Reading an antibody interface with a Pseudomonas DUF3077 protein

The target is a DUF3077 domain-containing protein from Pseudomonas: MTKVTPGSPHNFEENLVRVSELLRCAAATAYETCDQLTGQKRDLVCSVMHLVEMAQGLVERSLTSVEVR

The starting binder is an antibody Fv: VH: EVQLLESGGGLVQPGGSLRLSCAASGFTLSSYEMSWVRQAPGKGLEWVSSILLLGGAKYYADSVKGRFTISRDNSKNTLYLQMNSLRAEDTAVYYCARTPDLRRSRGYQINVWGQGTTVTVSS VL: QAVLTQPASLSASPGASASLTCTLRSGIYVDWKSIYWYQQKPGSPPQYLLRYLSDSDKQQGSGVPSRFSGSKDASANAGILLISGLQSEDEADYYCMIDHAARNVFGGGTKLTVL

In silico complex, binder last:
């Protein structure tokens, strides 16, 4: 496993890719939990899922900005 | 040349089992997110399952949870779909699918598809 | 309620343009989602056409002609596939897709007929 040092261009892009994957998995976990719930509890967890997906989208847009500069 | 070749489809009775295989060539299968997508006769595309890179996480469509298992054998460069407790509604062409390497391109597009293998569940 | 809704069929003349819509259900916002488009001809597997998030974040599939393009109508919460200069070979089924909680969610597909 390669040691990652903050602030390097490779480290920054690699970290954003890892964060994007973590958020995707977190959203999928929330989805599975929503599927098992009803009523208000389901609504709350589904809201978490949507918030996590929005964060994922922002990370992905940030990856596009790093490439384009 | 990147290729995906599915096999293992066939005719099976309801309640039966089949194991689908997808042989990958031209790339290392364990470096990519892999999926199964199916298409019932005359119907649209339906995602079935994916196996992700991160921790080997596996996800399933609600319609197949508890009955289907996705896996891979890195030594054979092969993806599998174990299908148990098959139902008539599982009748479809099953496609093996690959998304791109996120380190080299962006998005979750399925840009490599196999030719498909046909599963028919009929009494 | 389906996550993605596409009209079942659309007809257009050779040389004209076709605009195929992919509407996301309430609670999923098109502005935050990459919309992926696939073409499928009878007897063949689907083929990736393009991805569209925004004019600054989009990708054409390998070998896909520039007459295929993506856009969005935010007021309708919809992704759009535009095919200009229609050719007889464009007659096919077209599917939209999004990544939603690590699921590849497909629309029901649109059959495009070129008459």
């Amino acid at each position: 496993m390669t040691k990652v040092t903050p602030g390097s261009p490779h480290n920054f892009e690699e970290n954003l890719v890892r964060v994007s994957e973590l958020l995707r998995c977190a959203a999928a976990t929330a989805y599975e939990t929503c599927d098992q719930l009803t009523g208000q509890k389901r609504d709350l967890v589904c809201s978490v899922m949507h918030l996590v997906e929005m964060a994922q989208g922002l990370v992905e847009r940030s990856l596009t900005s790093v490439e384009v500069r | 040349e990147v290729q995906l070749l599915e096999s293992g489809g066939g005719l099976v009775q309801p309640g039966g089992s089949l194991r689908l295989s997808c042989a990958a060539s031209g790339f290392t299968l364990s470096s990519y997110e892999m999926s199964w997508v199916r298409q019932a006769p005359g119907k649209g595309l339906e995602w079935v399952s994916s196996i992700l890179l991160l921790g080997g996480a596996k996800y399933y469509a609600d319609s197949v949870k508890g009955r289907f298992t996705i896996s891979r054998d890195n030594s054979k460069n092969t993806l599998y779909l174990q299908m148990n407790s098959l139902r008539a509604e599982d009748t479809a062409v099953y496609y093996c699918a690959r998304t791109p390497d996120l380190r080299r391109s962006r998005g979750y597009q399925i840009n490599v598809w196999g030719q498909g293998t046909t599963v028919t569940v009929s009494s | 309620q389906a996550v993605l809704t596409q009209p079942a069929s659309l007809s257009a003349s050779p040389g004209a343009s076709a605009s195929l819509t992919c509407t996301l259900r309430s609670g999923i916002y098109v502005d935050w989602k990459s919309i992926y488009w696939y073409q499928q001809k009878p007897g063949s597997p689907p083929q990736y056409l393009l991805r569209y998030l925004s004019d600054s974040d989009k990708q054409q599939g390998s070998g896909v002609p520039s007459r295929f393009s993506g856009s969005k109508d935010a007021s309708a919460n919809a992704g759009i596939l535009l095919i200009s200069g229609l050719q007889s070979e464009d007659e096919a089924d077209y599917y939209c897709m999004i990544d939603h909680a690590a699921r590849n969610v497909f629309g029901g597909g649109t059959k495009l007929t070129v008459l």

The site is mostly helical. Target residue R24 lies near the small A27 and A28, followed by Y31 and E32, while a later stretch presents E53, Q56, E60, R61 and T64. Binder residues carry H: or L: for the heavy or light chain and are numbered sequentially along each; target residues have no prefix. All structures here are predicted, and each substitution's effect is inferred from a computed assessment of the interface, not measured. Each round modifies the running best, initially the starting design.

Round 1 combines H:E33W and L:G27T. H:E33 forms a salt bridge with R24, and L:G27 grazes H50. The pair is computed to be unfavorable and is dropped. No reliable pose emerges. Trading the acid beside R24 for a bulky ring is a plausible cause, but the two effects cannot be separated.

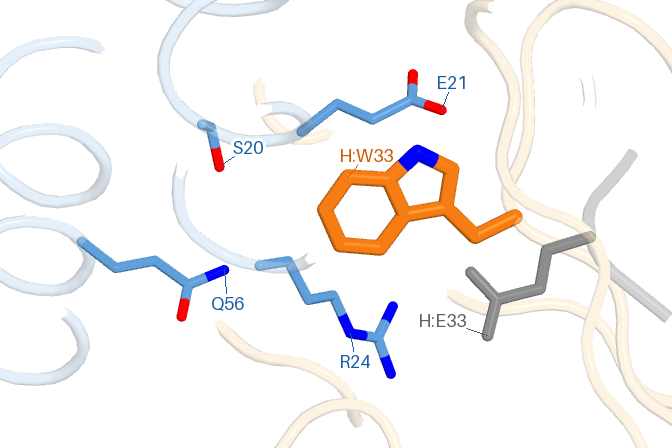
H:E33W is shown near S20, E21, R24 and Q56, with the old side chain gray, the new one orange and target residues blue. Dashes in these pictures mark polar contacts in a single prediction; the text goes by what most predictions agree on, which may be fewer bonds.

Round 2 makes H:L54M, at a leucine resting against E21, L22 and C25. The variant is level with the running best by the score, so leucine stays. Methionine keeps those contacts and also reaches R18, suggesting that either hydrophobic side chain covers this patch adequately.

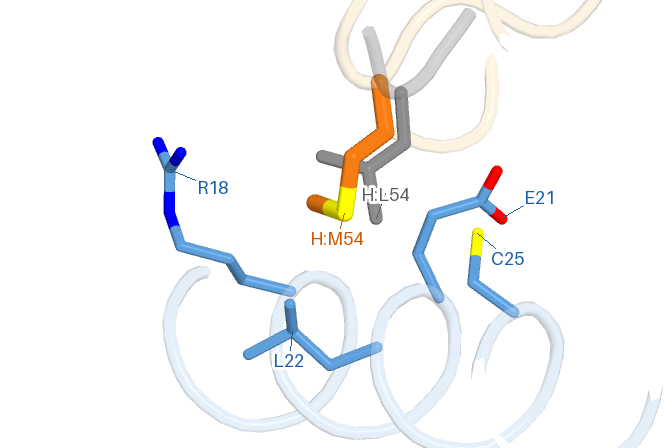
H:L54M is shown with R18, E21, L22 and C25.

Round 3 pairs L:A101N with L:R103V in CDR-L3. The alanine lies against A27 and Y31 and makes a backbone hydrogen bond to E53; the arginine touches Y31 and forms a salt bridge with E32. The result is a large predicted loss, and neither is kept. The binder cannot be placed with confidence. Valine has neither arginine's reach nor its charge, which may explain this, though the asparagine could contribute.

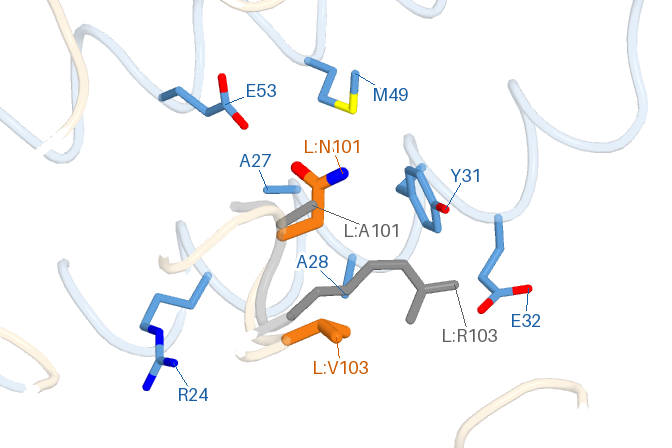
L:A101N and L:R103V are shown near A27, Y31, E32 and E53.

Round 4 reverses a charge with H:R106E. The arginine contacts L63 and forms a salt bridge with E67. The substitution is computed to be neutral and is not retained. Glutamate finds no lasting partner, while H:R103 picks up V17 and some CDR-L3 contacts rearrange. The bridge to E67 appears dispensable, perhaps because an ion pair on an exposed loop competes with water.

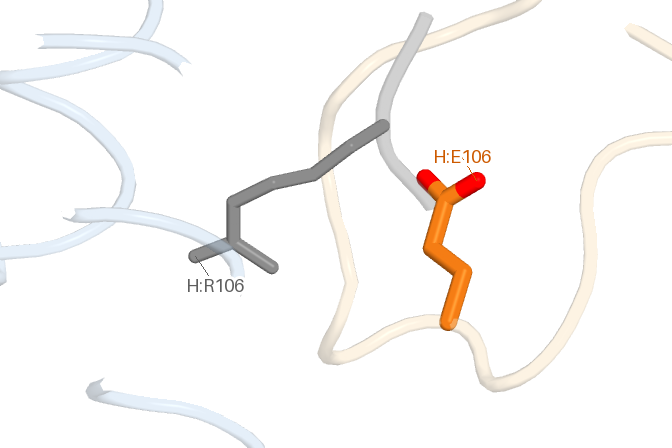
H:R106E is shown with the old binder laid onto the new pose and no target residue near enough to draw.

Round 5 tries H:E33Q with L:A101M, changing the acid paired with R24 and the alanine beside A27, Y31 and E53. There is no clear predicted gain or loss, and the running best stands. Glutamine hydrogen-bonds to R24, and methionine spreads over A27, A28, Y31, M49 and E53, while L:W32 loses M54. A neutral polar partner for R24 and a longer, flexible side chain at L:101 seem tolerable, although opposing effects could be cancelling.

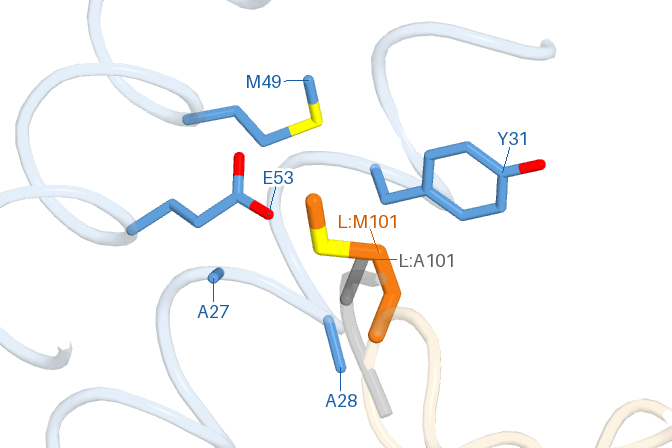
L:A101M is shown with A27, A28, Y31, M49 and E53.

Round 6 introduces L:A101E and L:A102W. The first alanine contacts A27, Y31 and E53, and the second sits against R24. This variant is far inferior by the score and is set aside. It has no trustworthy pose to inspect. An acid near E53 might be repelled, or tryptophan might crowd the helix around R24.

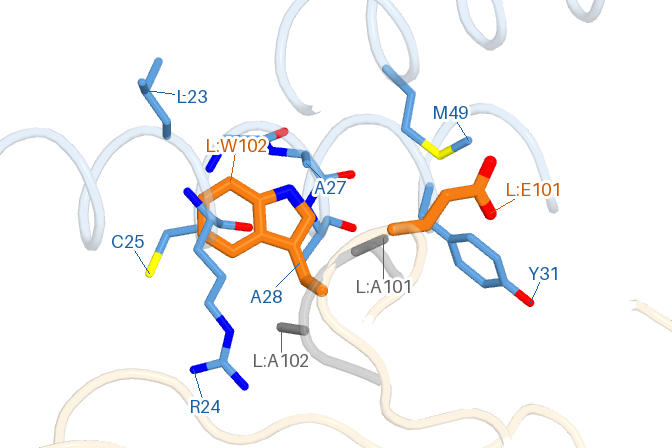
L:A101E and L:A102W are laid onto the earlier design's pose, near R24, A27, A28 and Y31.

Round 7 makes L:R103D alone, replacing the arginine that meets Y31 and E32. It is computed to be strongly unfavorable, so arginine remains. The pose is again uncertain, but here one substitution is responsible. Aspartate probably gives up the packing against Y31 and faces E32 with a like charge. This fits round 3, where removing the same arginine accompanies a large predicted loss.

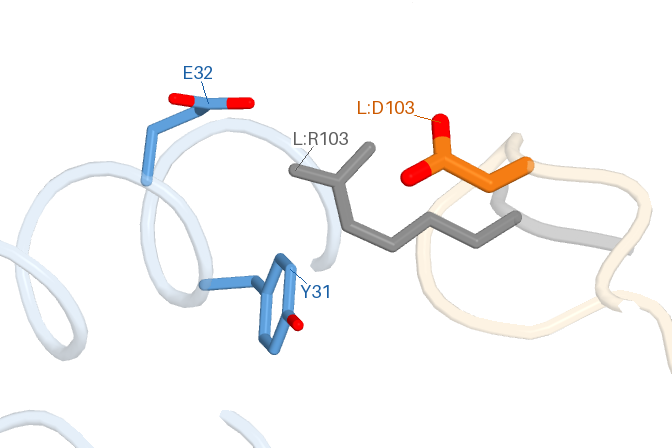
L:R103D is shown with Y31 and E32.

Round 8 joins H:R106W to L:D99I. H:R106 contacts L63 and E67, while L:D99 lies against R24 in a salt bridge. A predicted loss follows, and both are discarded. No dependable pose is available. Since H:106 tolerates glutamate, suspicion falls on isoleucine, whose side chain cannot hydrogen-bond to R24, but tryptophan's bulk may carry its own cost.

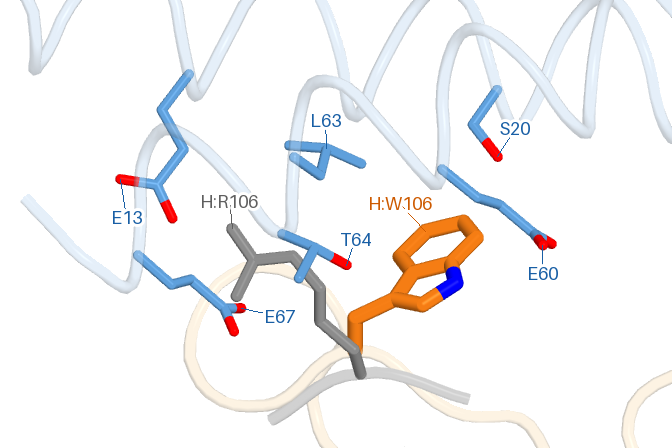
H:R106W is shown near E13, E60, L63, T64 and E67.

Round 9 changes that same partner of R24 with L:D99Y. The design is neither superior nor inferior by the score, and aspartate stays. Tyrosine leans on R24 and hydrogen-bonds to it; elsewhere, H:L53 and H:L54 gain backbone hydrogen bonds to E21 and H:R106 loses E67. A negative charge at L:99 thus appears optional when other contacts compensate.

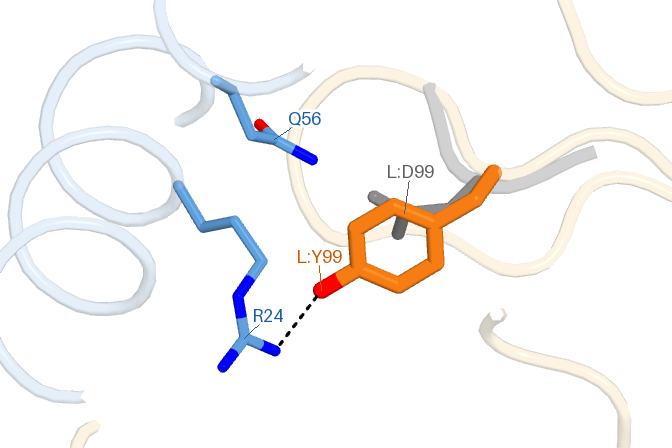
L:D99Y is shown with R24 and Q56.

Round 10 combines L:G27N and L:D99Q, at the glycine brushing H50 and the aspartate paired with R24. The combination is inferior by the score and is not kept. The pose shifts, asparagine has no stable contact, and glutamine only skims R24 and Q56. Polarity alone may not be enough to engage R24 from L:99, though replacing the glycine could also strain CDR-L1.

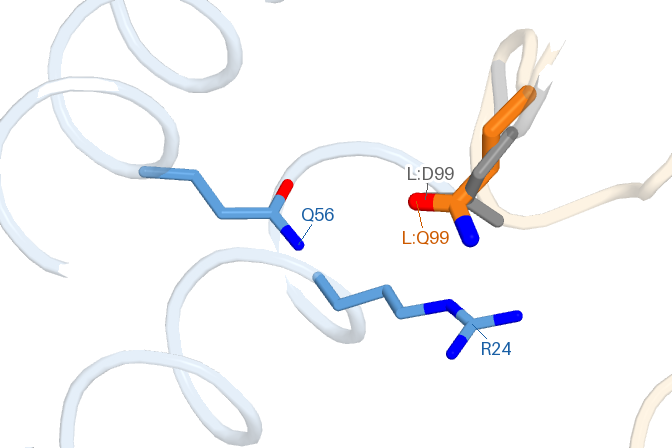
L:D99Q is shown with R24 and Q56.

Round 11 makes H:Y108R in CDR-H3, where tyrosine rests on R24 and hydrogen-bonds to Q56 and E60. This is computed to be favorable and becomes the running best. Arginine still lies against R24, despite their like charges, and forms a hydrogen bond to S20 and a salt bridge with E60. Nearby, H:L102 reaches L63, and H:R103 meets V17 and pairs with E14. The benefit may come from both the new polar contacts and a better seated loop.

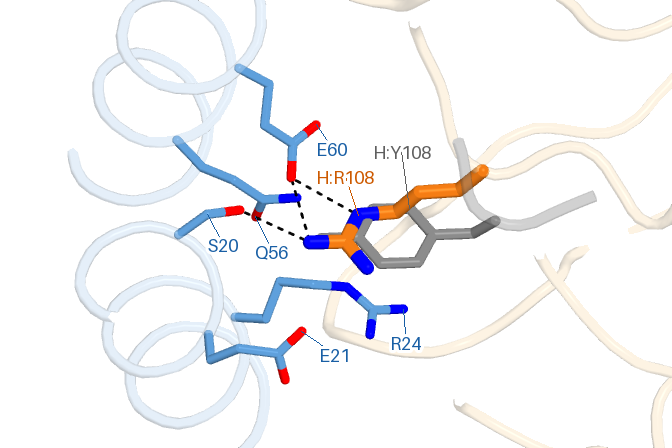
H:Y108R is shown with S20, E21, R24, Q56 and E60.

Round 12 introduces H:N111D and L:S54D, at positions with no consistent target contact. The outcome is a predicted gain, and both join H:Y108R in the running best. L:D54 forms a salt bridge with R61, H:D111 still has no steady partner on the target, and H:R103 adds a bridge to E21. Pairing with R61 is the simplest explanation, but an indirect effect of H:D111 on CDR-H3 remains possible.

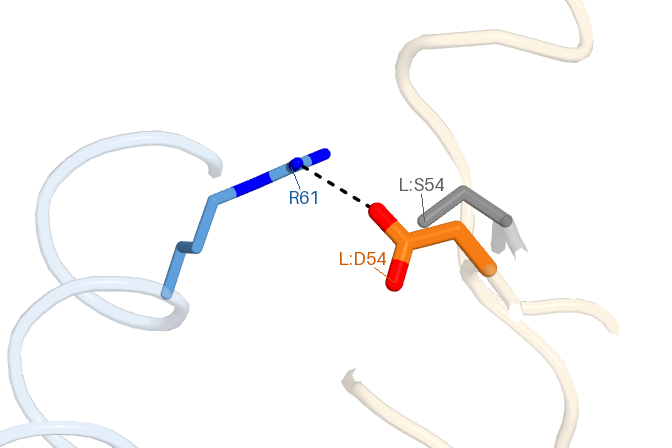
L:S54D is shown with R61.

Round 13 makes L:D57S, at an aspartate that touches T64 but, since round 11, no longer hydrogen-bonds to it. The variant is superior by the score and is carried forward. Serine both touches T64 and hydrogen-bonds to it. H:R106 gains contacts with E13 and the backbone of L63, while H:L102 leaves E60 and L63, and H:R108 loses its bridge to E60. A small neutral hydroxyl probably suits T64 better, and the H:R108 bridge is evidently not essential to the prediction.

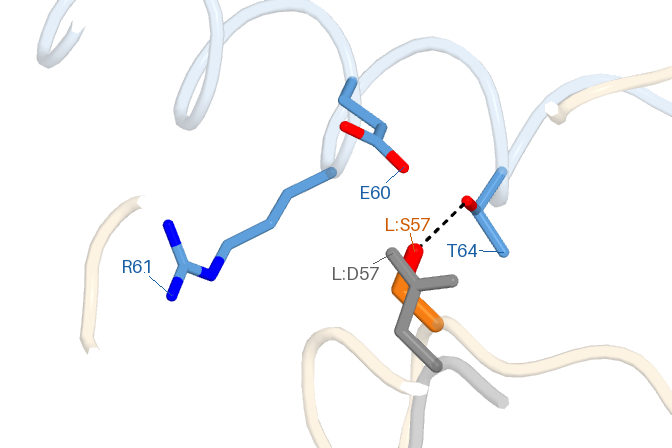
L:D57S is shown with E60, R61 and T64.

Round 14 tries H:R104K, where arginine only brushes V68. The computed effect is negligible, so arginine is retained. Lysine makes the same glancing contact, as might be expected when charge is conserved at the rim of an interface.

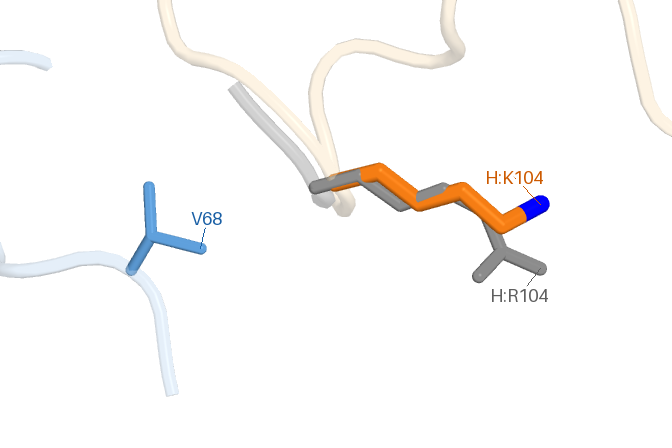
H:R104K is shown with V68.

Round 15 makes H:Y59I, replacing a ring that lies against A28. The two designs are about equal by the score, and tyrosine stays. Isoleucine makes no persistent contact, while L:A102 settles against R24. The contact with A28 seems either minor or readily offset.

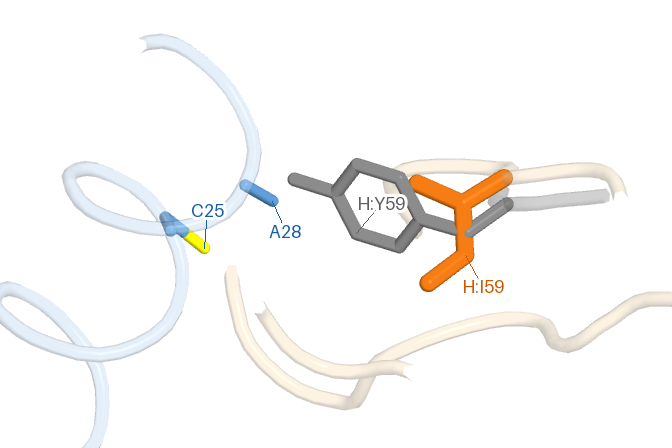
H:Y59I is shown with C25 and A28.

The overall best is the design from round 13, which carries H:Y108R, H:N111D, L:S54D and L:D57S and shows a large predicted gain over the start: VH: EVQLLESGGGLVQPGGSLRLSCAASGFTLSSYEMSWVRQAPGKGLEWVSSILLLGGAKYYADSVKGRFTISRDNSKNTLYLQMNSLRAEDTAVYYCARTPDLRRSRGRQIDVWGQGTTVTVSS VL: QAVLTQPASLSASPGASASLTCTLRSGIYVDWKSIYWYQQKPGSPPQYLLRYLDDSSKQQGSGVPSRFSGSKDASANAGILLISGLQSEDEADYYCMIDHAARNVFGGGTKLTVL

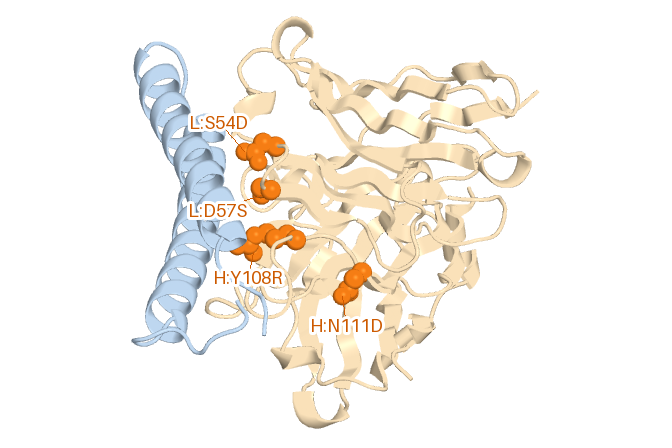
The whole final complex is shown with the target pale blue, the binder pale orange and the side chains that differ from the start as orange spheres.

Against this target, the predictions favor matching charges locally along the helices. The clearest case is L:R103, whose long, positive side chain lies on Y31 and pairs with E32. Around R24, they favor side chains that reach it with a salt bridge or hydrogen bond: the best design uses H:E33 and L:D99, although variants with H:Q33 or L:Y99 hold level. L:K33, L:H100 and the backbone of L:A101 engage E53. The predicted gains come with arginine at H:108 near S20, serine at L:57 beside T64, and an acid at L:54 facing R61, the last tested only together with H:D111.

The predictions leave more freedom at H:54, H:59 and H:104, and at H:106 in the starting design. They argue most directly against an acid at L:103. Paired substitutions, where blame is less certain, also suggest avoiding valine at L:103, tryptophan at H:33 or L:102, an acid at L:101, and side chains at L:99 that cannot hold on to R24.